# Side-chain substitutions in a minibinder against a tRNA-binding domain

The target is the tRNA-binding domain of the phenylalanine--tRNA ligase beta subunit from Oceanobacillus iheyensis.

Target sequence: AEKNENIVVGYVETCEKHPDADKLNVTQVSVGEETLQIVCGAPNIAKGQKVAVAKPGAVLPGNMKIKKVKLRGVESNGMICSLQELGLEEKYIPTDIAEGIFVFPEDEDIEVGSKVD

Starting binder sequence: QSPEERIEKFIKENPKHVKRVAKKLGIEYVKAAFSHFLSKNLPPAFQEILMKKILRRYAQIVEEEENN

Predicted structure:
């Protein structure tokens, strides 16, 4: 299988409500030497999380190409991924972990900017 | 190290959680789930973090059902 160089570990530096959409949050996510603004609709997104970030140019399973977009007038420069977006089948995942974005456990020492391919 | 060897190593290192989940779901389900995760060509460290998190959550679910 091909590796996807544009999927990396990110750190959610800020998470604030979207000004025009009740279920969206506008996040600033560090991916190492840069920080990306990402609009996220997952209910479990929060400041301080380590997450899997698909940067613009990433190709996710199912040939899903990640692009810069505007969501209700706010630019989103990537996607914070769920396990399903990383290609895992729900039947092998507890329901609560399968819902929303994947959050790396705090007790794991995984470096921001590390590739998740 | 083969996928089968990695699965067996993980089972040996997490015997209480594996036993609890396997009692409810069967050992073959546990092996199938981990085989599926390994097939995704993810970095080994991420695969292990994922397997630990999922196993621990299933073990919690089984324990909660036994306490009801």
């Amino acid at each position: 299988a091909e590796k996807n160089e544009n999927i990396v570990v990110g750190y959610v530096e800020t998470c604030e409500k979207h000004p025009d959409a009740d279920k969206l949050n506008v996040t600033q996510v560090s991916v190492g030497e840069e920080t990306l603004q990402i609009v996220c609709g997952a209910p479990n997104i929060a400041k301080g999380q380590k997450v899997a970030v698909a940067k613009p140019g990433a190709v996710l399973p199912g040939n899903m190409k990640i692009k810069k977009v505007k969501l209700r007038g706010v630019e989103s420069n990537g996607m914070i991924c769920s396990l399903q977006e990383l290609g895992l089948e729900e039947k092998y995942i507890p329901t609560d972990i399968a819902e929303g974005i994947f959050v790396f456990p705090e007790d794991e020492d995984i470096e921001v900017g590390s590739k998740v391919d | 190290q083969s996928p089968e060897e990695r699965i067996e190593k993980f089972i040996k290192e997490n015997p209480k959680h594996v036993k609890r989940v396997a009692k409810k779901l069967g050992i073959e389900y546990v092996k199938a789930a981990f085989s599926h995760f390994l097939s995704k060509n993810l970095p080994p460290a991420f695969q292990e973090i994922l397997m630990k998190k999922i196993l621990r959550r299933y073990a919690q679910i089984v324990e909660e059902e036994e306490n009801n």

All structures and binding outcomes described here come from computation, not from measurement.

## Binder helix 3 and target Y92

The first variant changes A to I at position 33, in helix 3 of the binder, where the alanine rests against target Y92. Computed binding goes up. The isoleucine meets the same tyrosine, and its larger, branched side chain probably covers the ring better. Elsewhere, binder I54 now reaches target I97, and binder Y58 gains a hydrogen bond to the backbone of target Y92. This variant becomes the parent, the best design so far, from which new variants are made and against which they are judged.

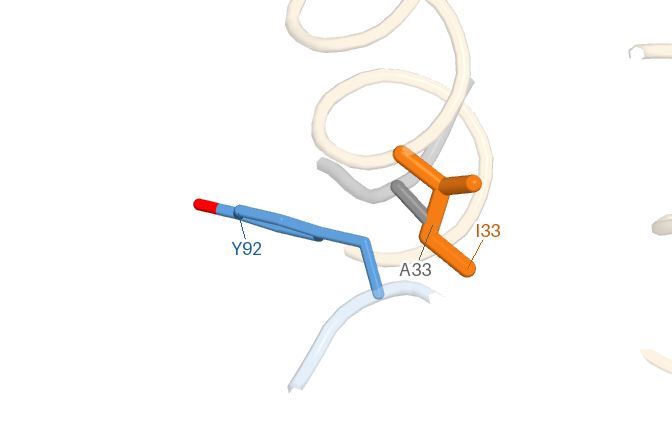
A to I at position 33 beside target Y92, with the old side chain in gray, the new one in orange and the target residue in blue. In every panel, a dashed line is a polar contact in that particular model; the description keeps to bonds found in a majority of the models.

## The contact face of binder helix 4

Binder L50 sits among the hydrophobic side chains of target L83, L88 and F102. With L to V at position 50, predicted affinity falls sharply, and the binder can no longer be placed reliably on the target. Valine is also nonpolar but is a carbon shorter, so it may fail to reach into this patch.

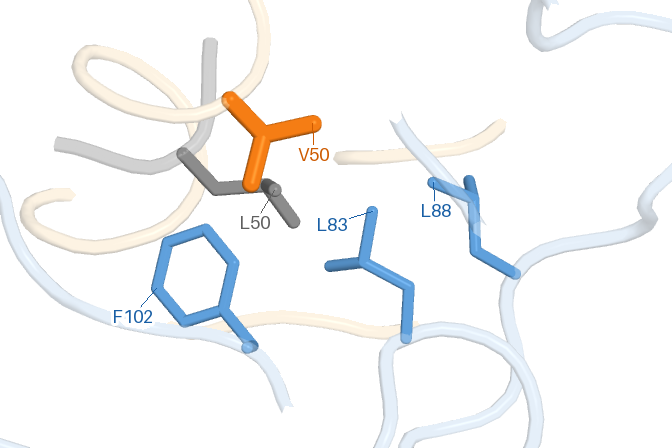
L to V at position 50, with target L83, L88 and F102.

The next substitution is I to W at position 49, where the isoleucine touches target F104, P105, E108 and I110. The predicted effect is negative. No trustworthy bound arrangement emerges, so the new contacts are unknown. A plausible reading is that the rigid indole is too bulky for a space that accommodates isoleucine.

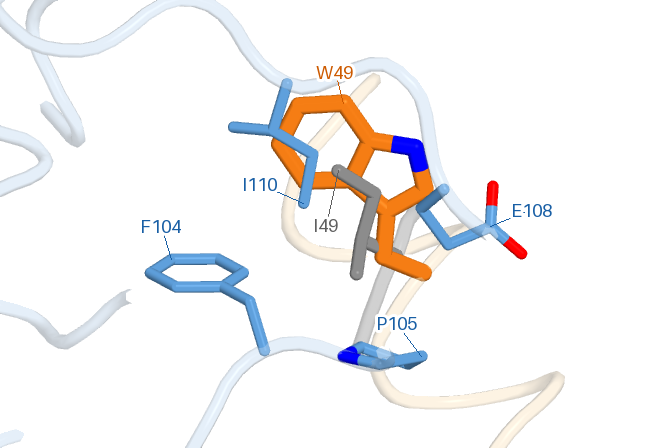
I to W at position 49, with target F104, P105, E108 and I110.

Farther along the helix, binder R57 lies against target P94, D96 and I97 and forms a salt bridge with D96. Changing R to N at position 57 is expected to hurt badly, and it leaves the binding geometry uncertain. Asparagine is short and neutral, so it probably gives up both the charge pairing and the packing of arginine's long stem.

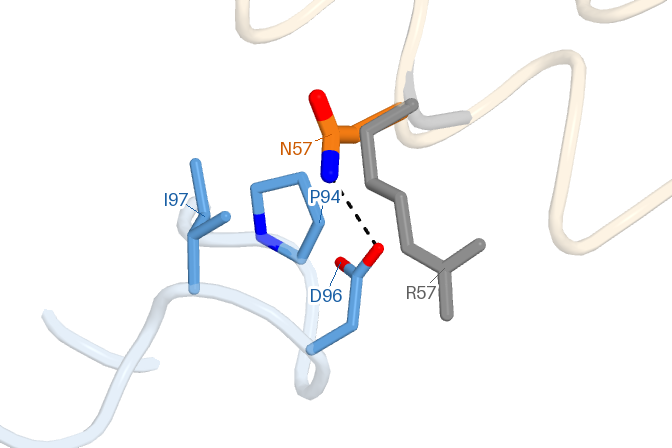
R to N at position 57, with target P94, D96 and I97.

Another variant replaces the same salt-bridging arginine with a ring: R to H at position 57. Computed binding drops steeply, again without a dependable model of the complex. Histidine can form hydrogen bonds, but it is shorter than arginine and mostly uncharged at neutral pH, which likely makes it a poorer partner for target D96.

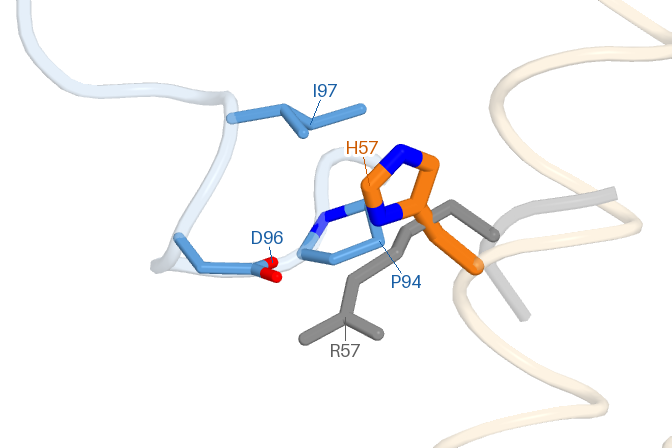
R to H at position 57, near target P94, D96 and I97.

I to D at position 49 puts a carboxylate where the isoleucine meets target F104, P105, E108 and I110. The substitution is predicted to be strongly deleterious. The modelled complex is too uncertain to read contacts from, but aspartate would remove nonpolar surface and bring a negative charge close to target E108. The parent still carries only the substitution at position 33.

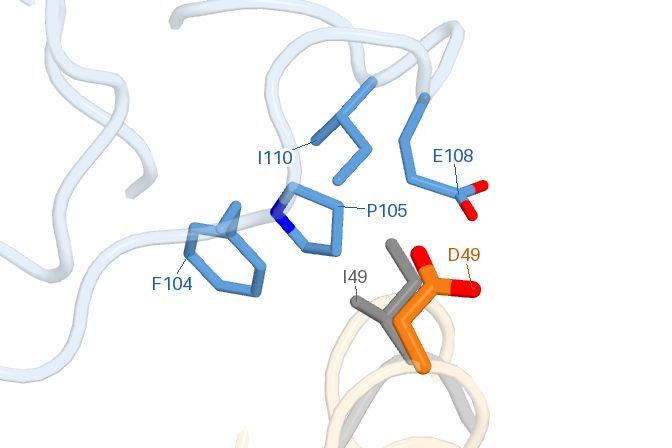
I to D at position 49, with target F104, P105, E108 and I110.

Binder K52 only grazes target E108. With K to R at position 52, predicted affinity rises substantially. The arginine forms a salt bridge with that glutamate, while binder Y29 gains contact with target Y92 and binder P43 loses contact with target K115. Arginine's longer reach may make the charge pair easier to form in this parent, although the shifts elsewhere could also contribute. The variant is the new parent.

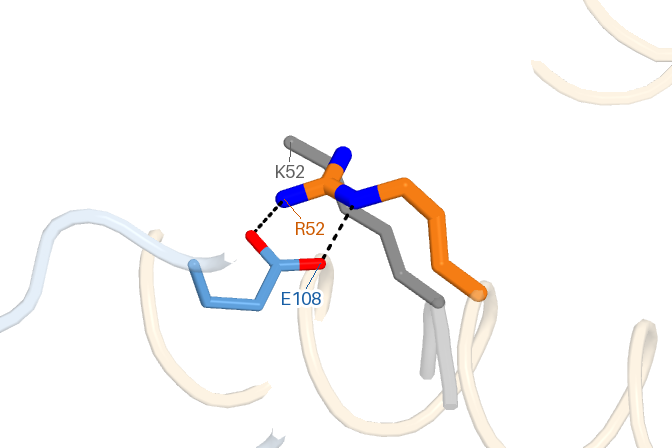
K to R at position 52, opposite target E108.

## The binder loop and the target's C-terminal end

In the loop leading into helix 4, binder P43 rests on target V116. Changing P to T at position 43 has a large positive predicted effect. The threonine lies along target K115, V116 and D117 and hydrogen-bonds to the backbone of K115 and V116, and its own backbone pairs with that of target V116.

Proline has neither a backbone NH nor a polar side chain. Threonine supplies both, which probably suits it to the exposed main chain of this target loop. T43 is carried forward with I33 and R52.

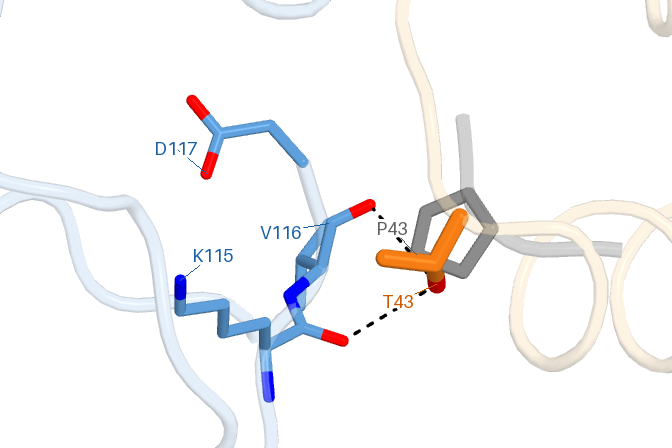
P to T at position 43, with target K115, V116 and D117.

## Along the target from L88 to I97

Y to F at position 29 removes the hydroxyl from a binder tyrosine that hydrogen-bonds to the backbone of target K91. The substitution is predicted to be neutral. Phenylalanine loses that bond and leans on target Y92 instead. Either the bond contributes little or the ring contact makes up for it. The parent keeps Y29.

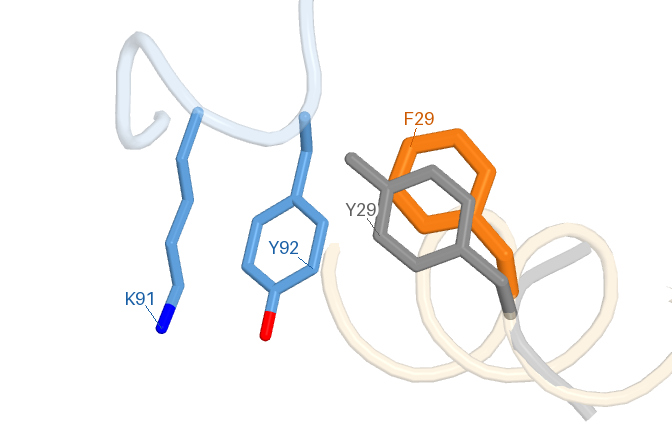
Y to F at position 29, with target K91 and Y92.

R to H at position 57 is now made in the current parent, whose arginine touches target P94 and I97 and pairs with the charge of D96. Computed binding goes down, though less steeply than in the earlier parent. This time the contacts can be read: histidine stays against target P94 and I97 but trades the salt bridge to D96 for a hydrogen bond. Binder Y58 also loses its packing against target Y92 and its hydrogen bonds to the backbone of Y92 and I93. All the variants at this position are consistent with a preference for a long, positive side chain.

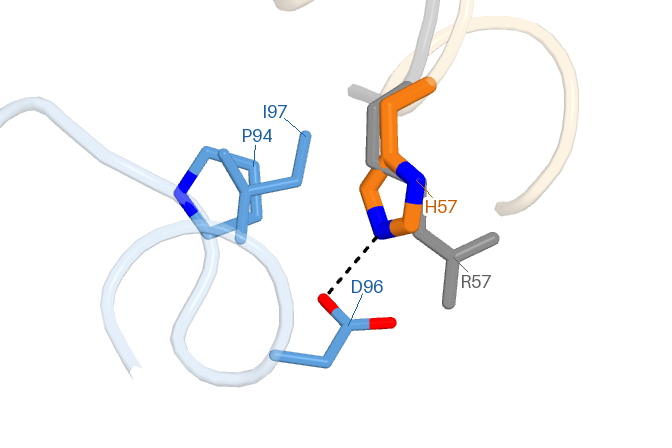
R to H at position 57, alongside target P94, D96 and I97.

Binder A32 makes only glancing contact with target Y92. After A to E at position 32, predicted affinity is essentially unchanged. The glutamate both touches the tyrosine and hydrogen-bonds to it, but the cost of ordering and partly desolvating a charged side chain may cancel the gain. Added contacts need not improve a design, and A32 stays.

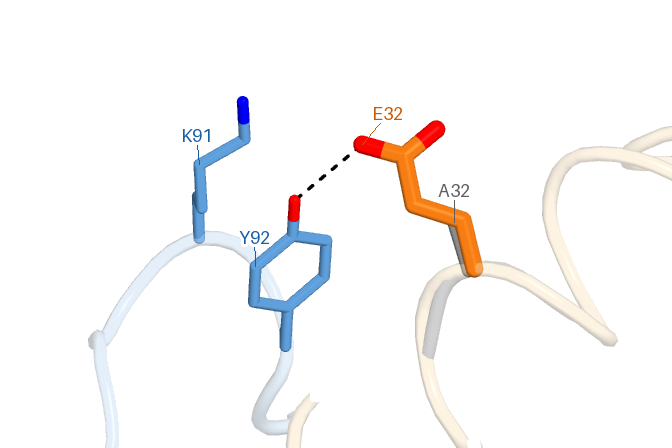
A to E at position 32, with target K91 and Y92.

A turn farther along helix 3, binder H36 contacts target L88, E89 and Y92 and hydrogen-bonds to the backbone of E89. H to N at position 36 is expected to hurt. Asparagine still makes a hydrogen bond to target E89 and touches Y92, but the packing against L88 and E89 is gone. The histidine ring therefore seems to matter for its surface as well as its polarity, and it is retained.

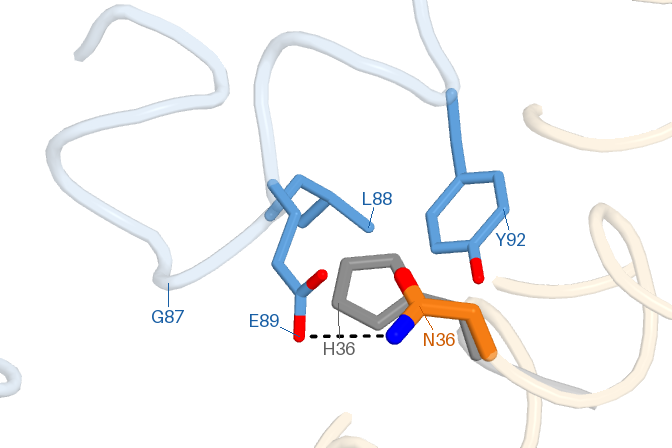
H to N at position 36, with target G87, L88, E89 and Y92.

## The target surface beneath binder positions 49 and 50

In the current parent, I49 lies against target F104, E108 and I110. With I to R at position 49, predicted affinity falls. This happens even though arginine keeps contact with target F104 and I110 and adds a salt bridge to E108, so the contacts alone do not explain the result. Taken with tryptophan and aspartate, it suggests that the site prefers a compact, nonpolar side chain.

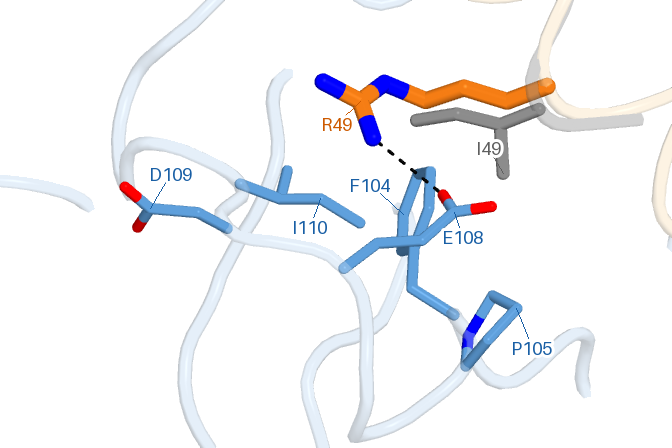
I to R at position 49, with target F104, P105, E108, D109 and I110.

L to K at position 50 replaces a leucine that nestles against target L83 and L88. The predicted effect is strongly negative, and no convincing placement of the binder is found. Lysine is long enough, but it would probably bury a charge among hydrophobic groups. Together with valine, it implies that both reach and nonpolar character count here. The parent keeps I49 and L50.

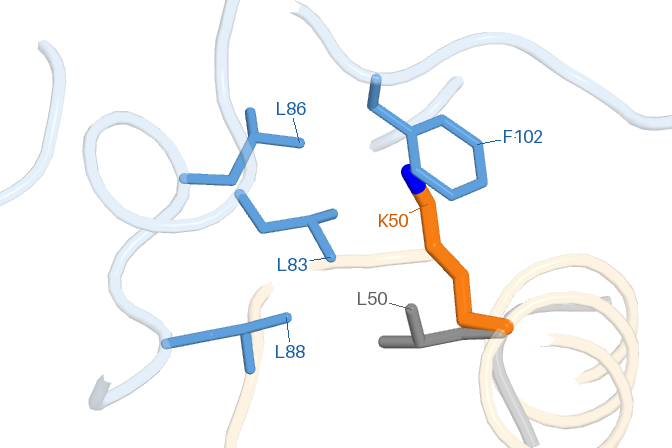
L to K at position 50, with the variant laid onto the earlier design's pose beside target L83, L86, L88 and F102.

## Around the hydrophobic patch

Binder F37, in helix 3, touches target L88. Changing F to I at position 37 leaves computed binding about where it was. Isoleucine hardly reaches that leucine, and binder I54 loses its contact with target I97. These contacts appear to be dispensable in this parent, but the variant offers no advantage and is not kept.

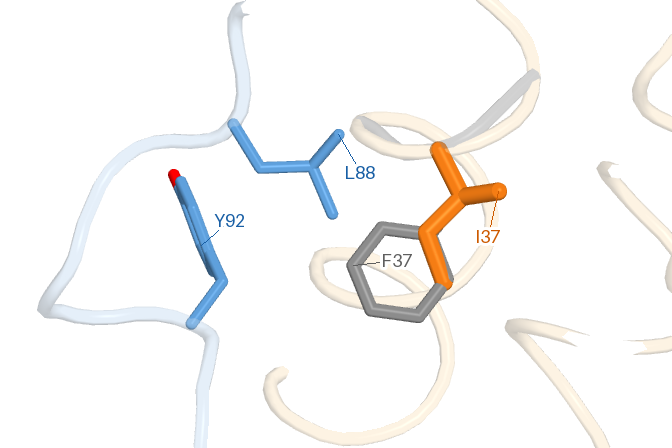
F to I at position 37, with target L88 and Y92.

Binder Y58 lies against target Y92 and P94 and hydrogen-bonds to the backbone of Y92 and I93. Y to L at position 58 is predicted to be neutral. Leucine retains only the contact with target P94. Meanwhile, binder L42 gains contact with target V116, and binder Y29 loses its bond to the backbone of target K91. The lost hydrogen bonds may be worth little because water can replace them, or the new packing may compensate. Y58 remains in the parent.

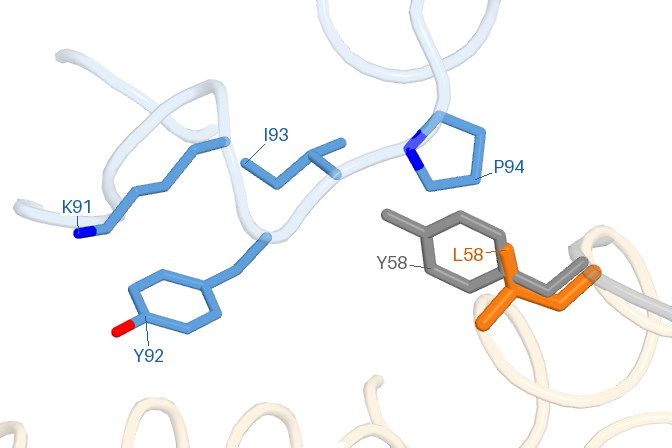
Y to L at position 58, with target K91, Y92, I93 and P94.

L to F at position 42 enlarges a binder loop residue that only brushes target L86, V116 and D117. Computed binding goes down. The ring settles against target L86 and L88, but binder I54 loses contact with target I97, and binder I61 with target P94. Making room for the ring may shift helix 4, so that a local gain costs contacts farther away. The leucine stays.

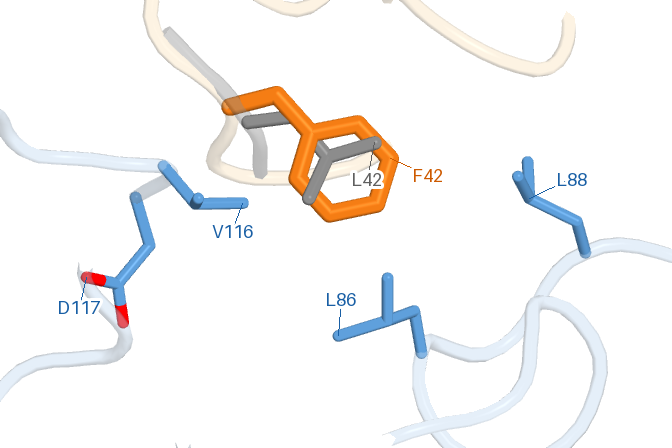
L to F at position 42, with target L86, L88, V116 and D117.

The neighboring binder residue, N41, is in marginal contact with target D117. N to K at position 41 is expected neither to help nor to hurt. Lysine skims target E2, N4 and D117 without forming a salt bridge, probably remaining mobile and solvated. The parent is unchanged.

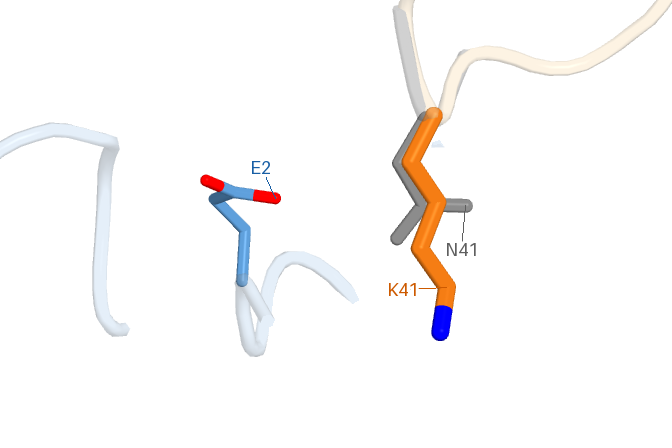
N to K at position 41, with target E2.

R to K at position 52 restores the starting residue where the arginine forms a salt bridge with target E108. Predicted affinity holds about steady, and the parent keeps R52. Lysine now makes the same salt bridge, which it did not do in the earlier parent. One possibility is that T43, introduced since then, seats the binder so that either side chain can reach. The value of a substitution can thus depend on the rest of the sequence.

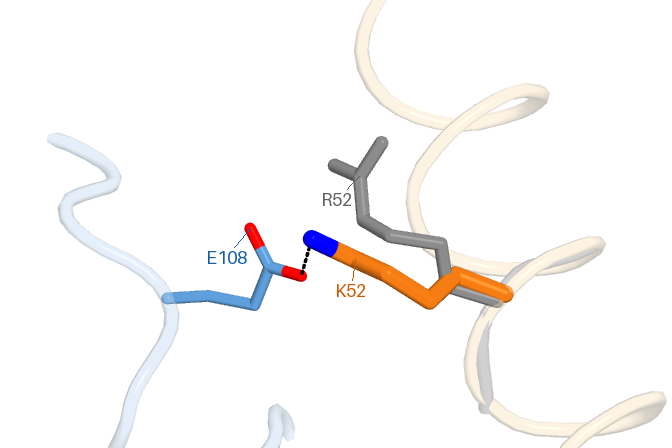
R to K at position 52, opposite target E108.

## The interface as a whole

The best design combines A to I at position 33, P to T at position 43 and K to R at position 52. Its computed binding is far better than that of the starting design, and its interface is predicted with confidence.

Final binder sequence: QSPEERIEKFIKENPKHVKRVAKKLGIEYVKAIFSHFLSKNLTPAFQEILMRKILRRYAQIVEEEENN

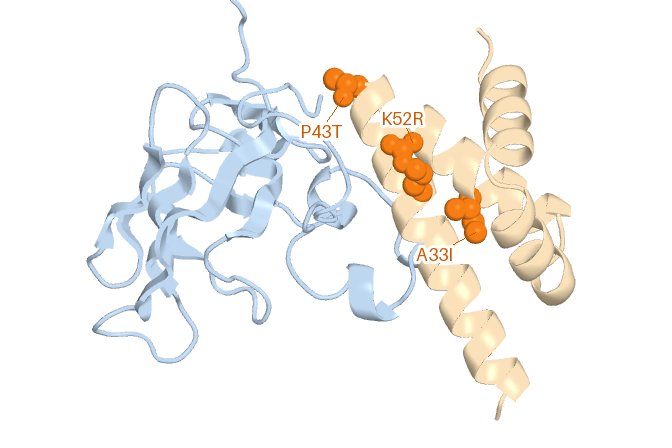
The whole final complex, with the target in pale blue, the binder in pale orange and the side chains that differ from the start as orange spheres.

The predictions favor a helix 4 that pairs well-fitted nonpolar residues with nearby positive charges. Leucine is preferred at binder position 50, against target L83 and L88, and isoleucine at position 49, against target F104 and I110. Position 57 does best with arginine facing target D96. Position 52 pairs with target E108, and either arginine or lysine serves once binder T43 is present. Binder K40, F46, K53 and R56 also contact the target, but no variant tests their importance.

In the binder loop, the predictions favor threonine at position 43, where it can hydrogen-bond to the main chain of target K115 and V116. In helix 3, they favor isoleucine over alanine at position 33, against target Y92, and histidine over asparagine at position 36, against target L88, E89 and Y92. Binder positions 29, 32, 37, 41 and 58 each tolerate the one alternative tried.

The changes to avoid, on these predictions, are a charge at binder position 49 or 50, a shorter side chain at 50, a bulky ring at 42 or 49, and loss of the long, positive side chain at 57.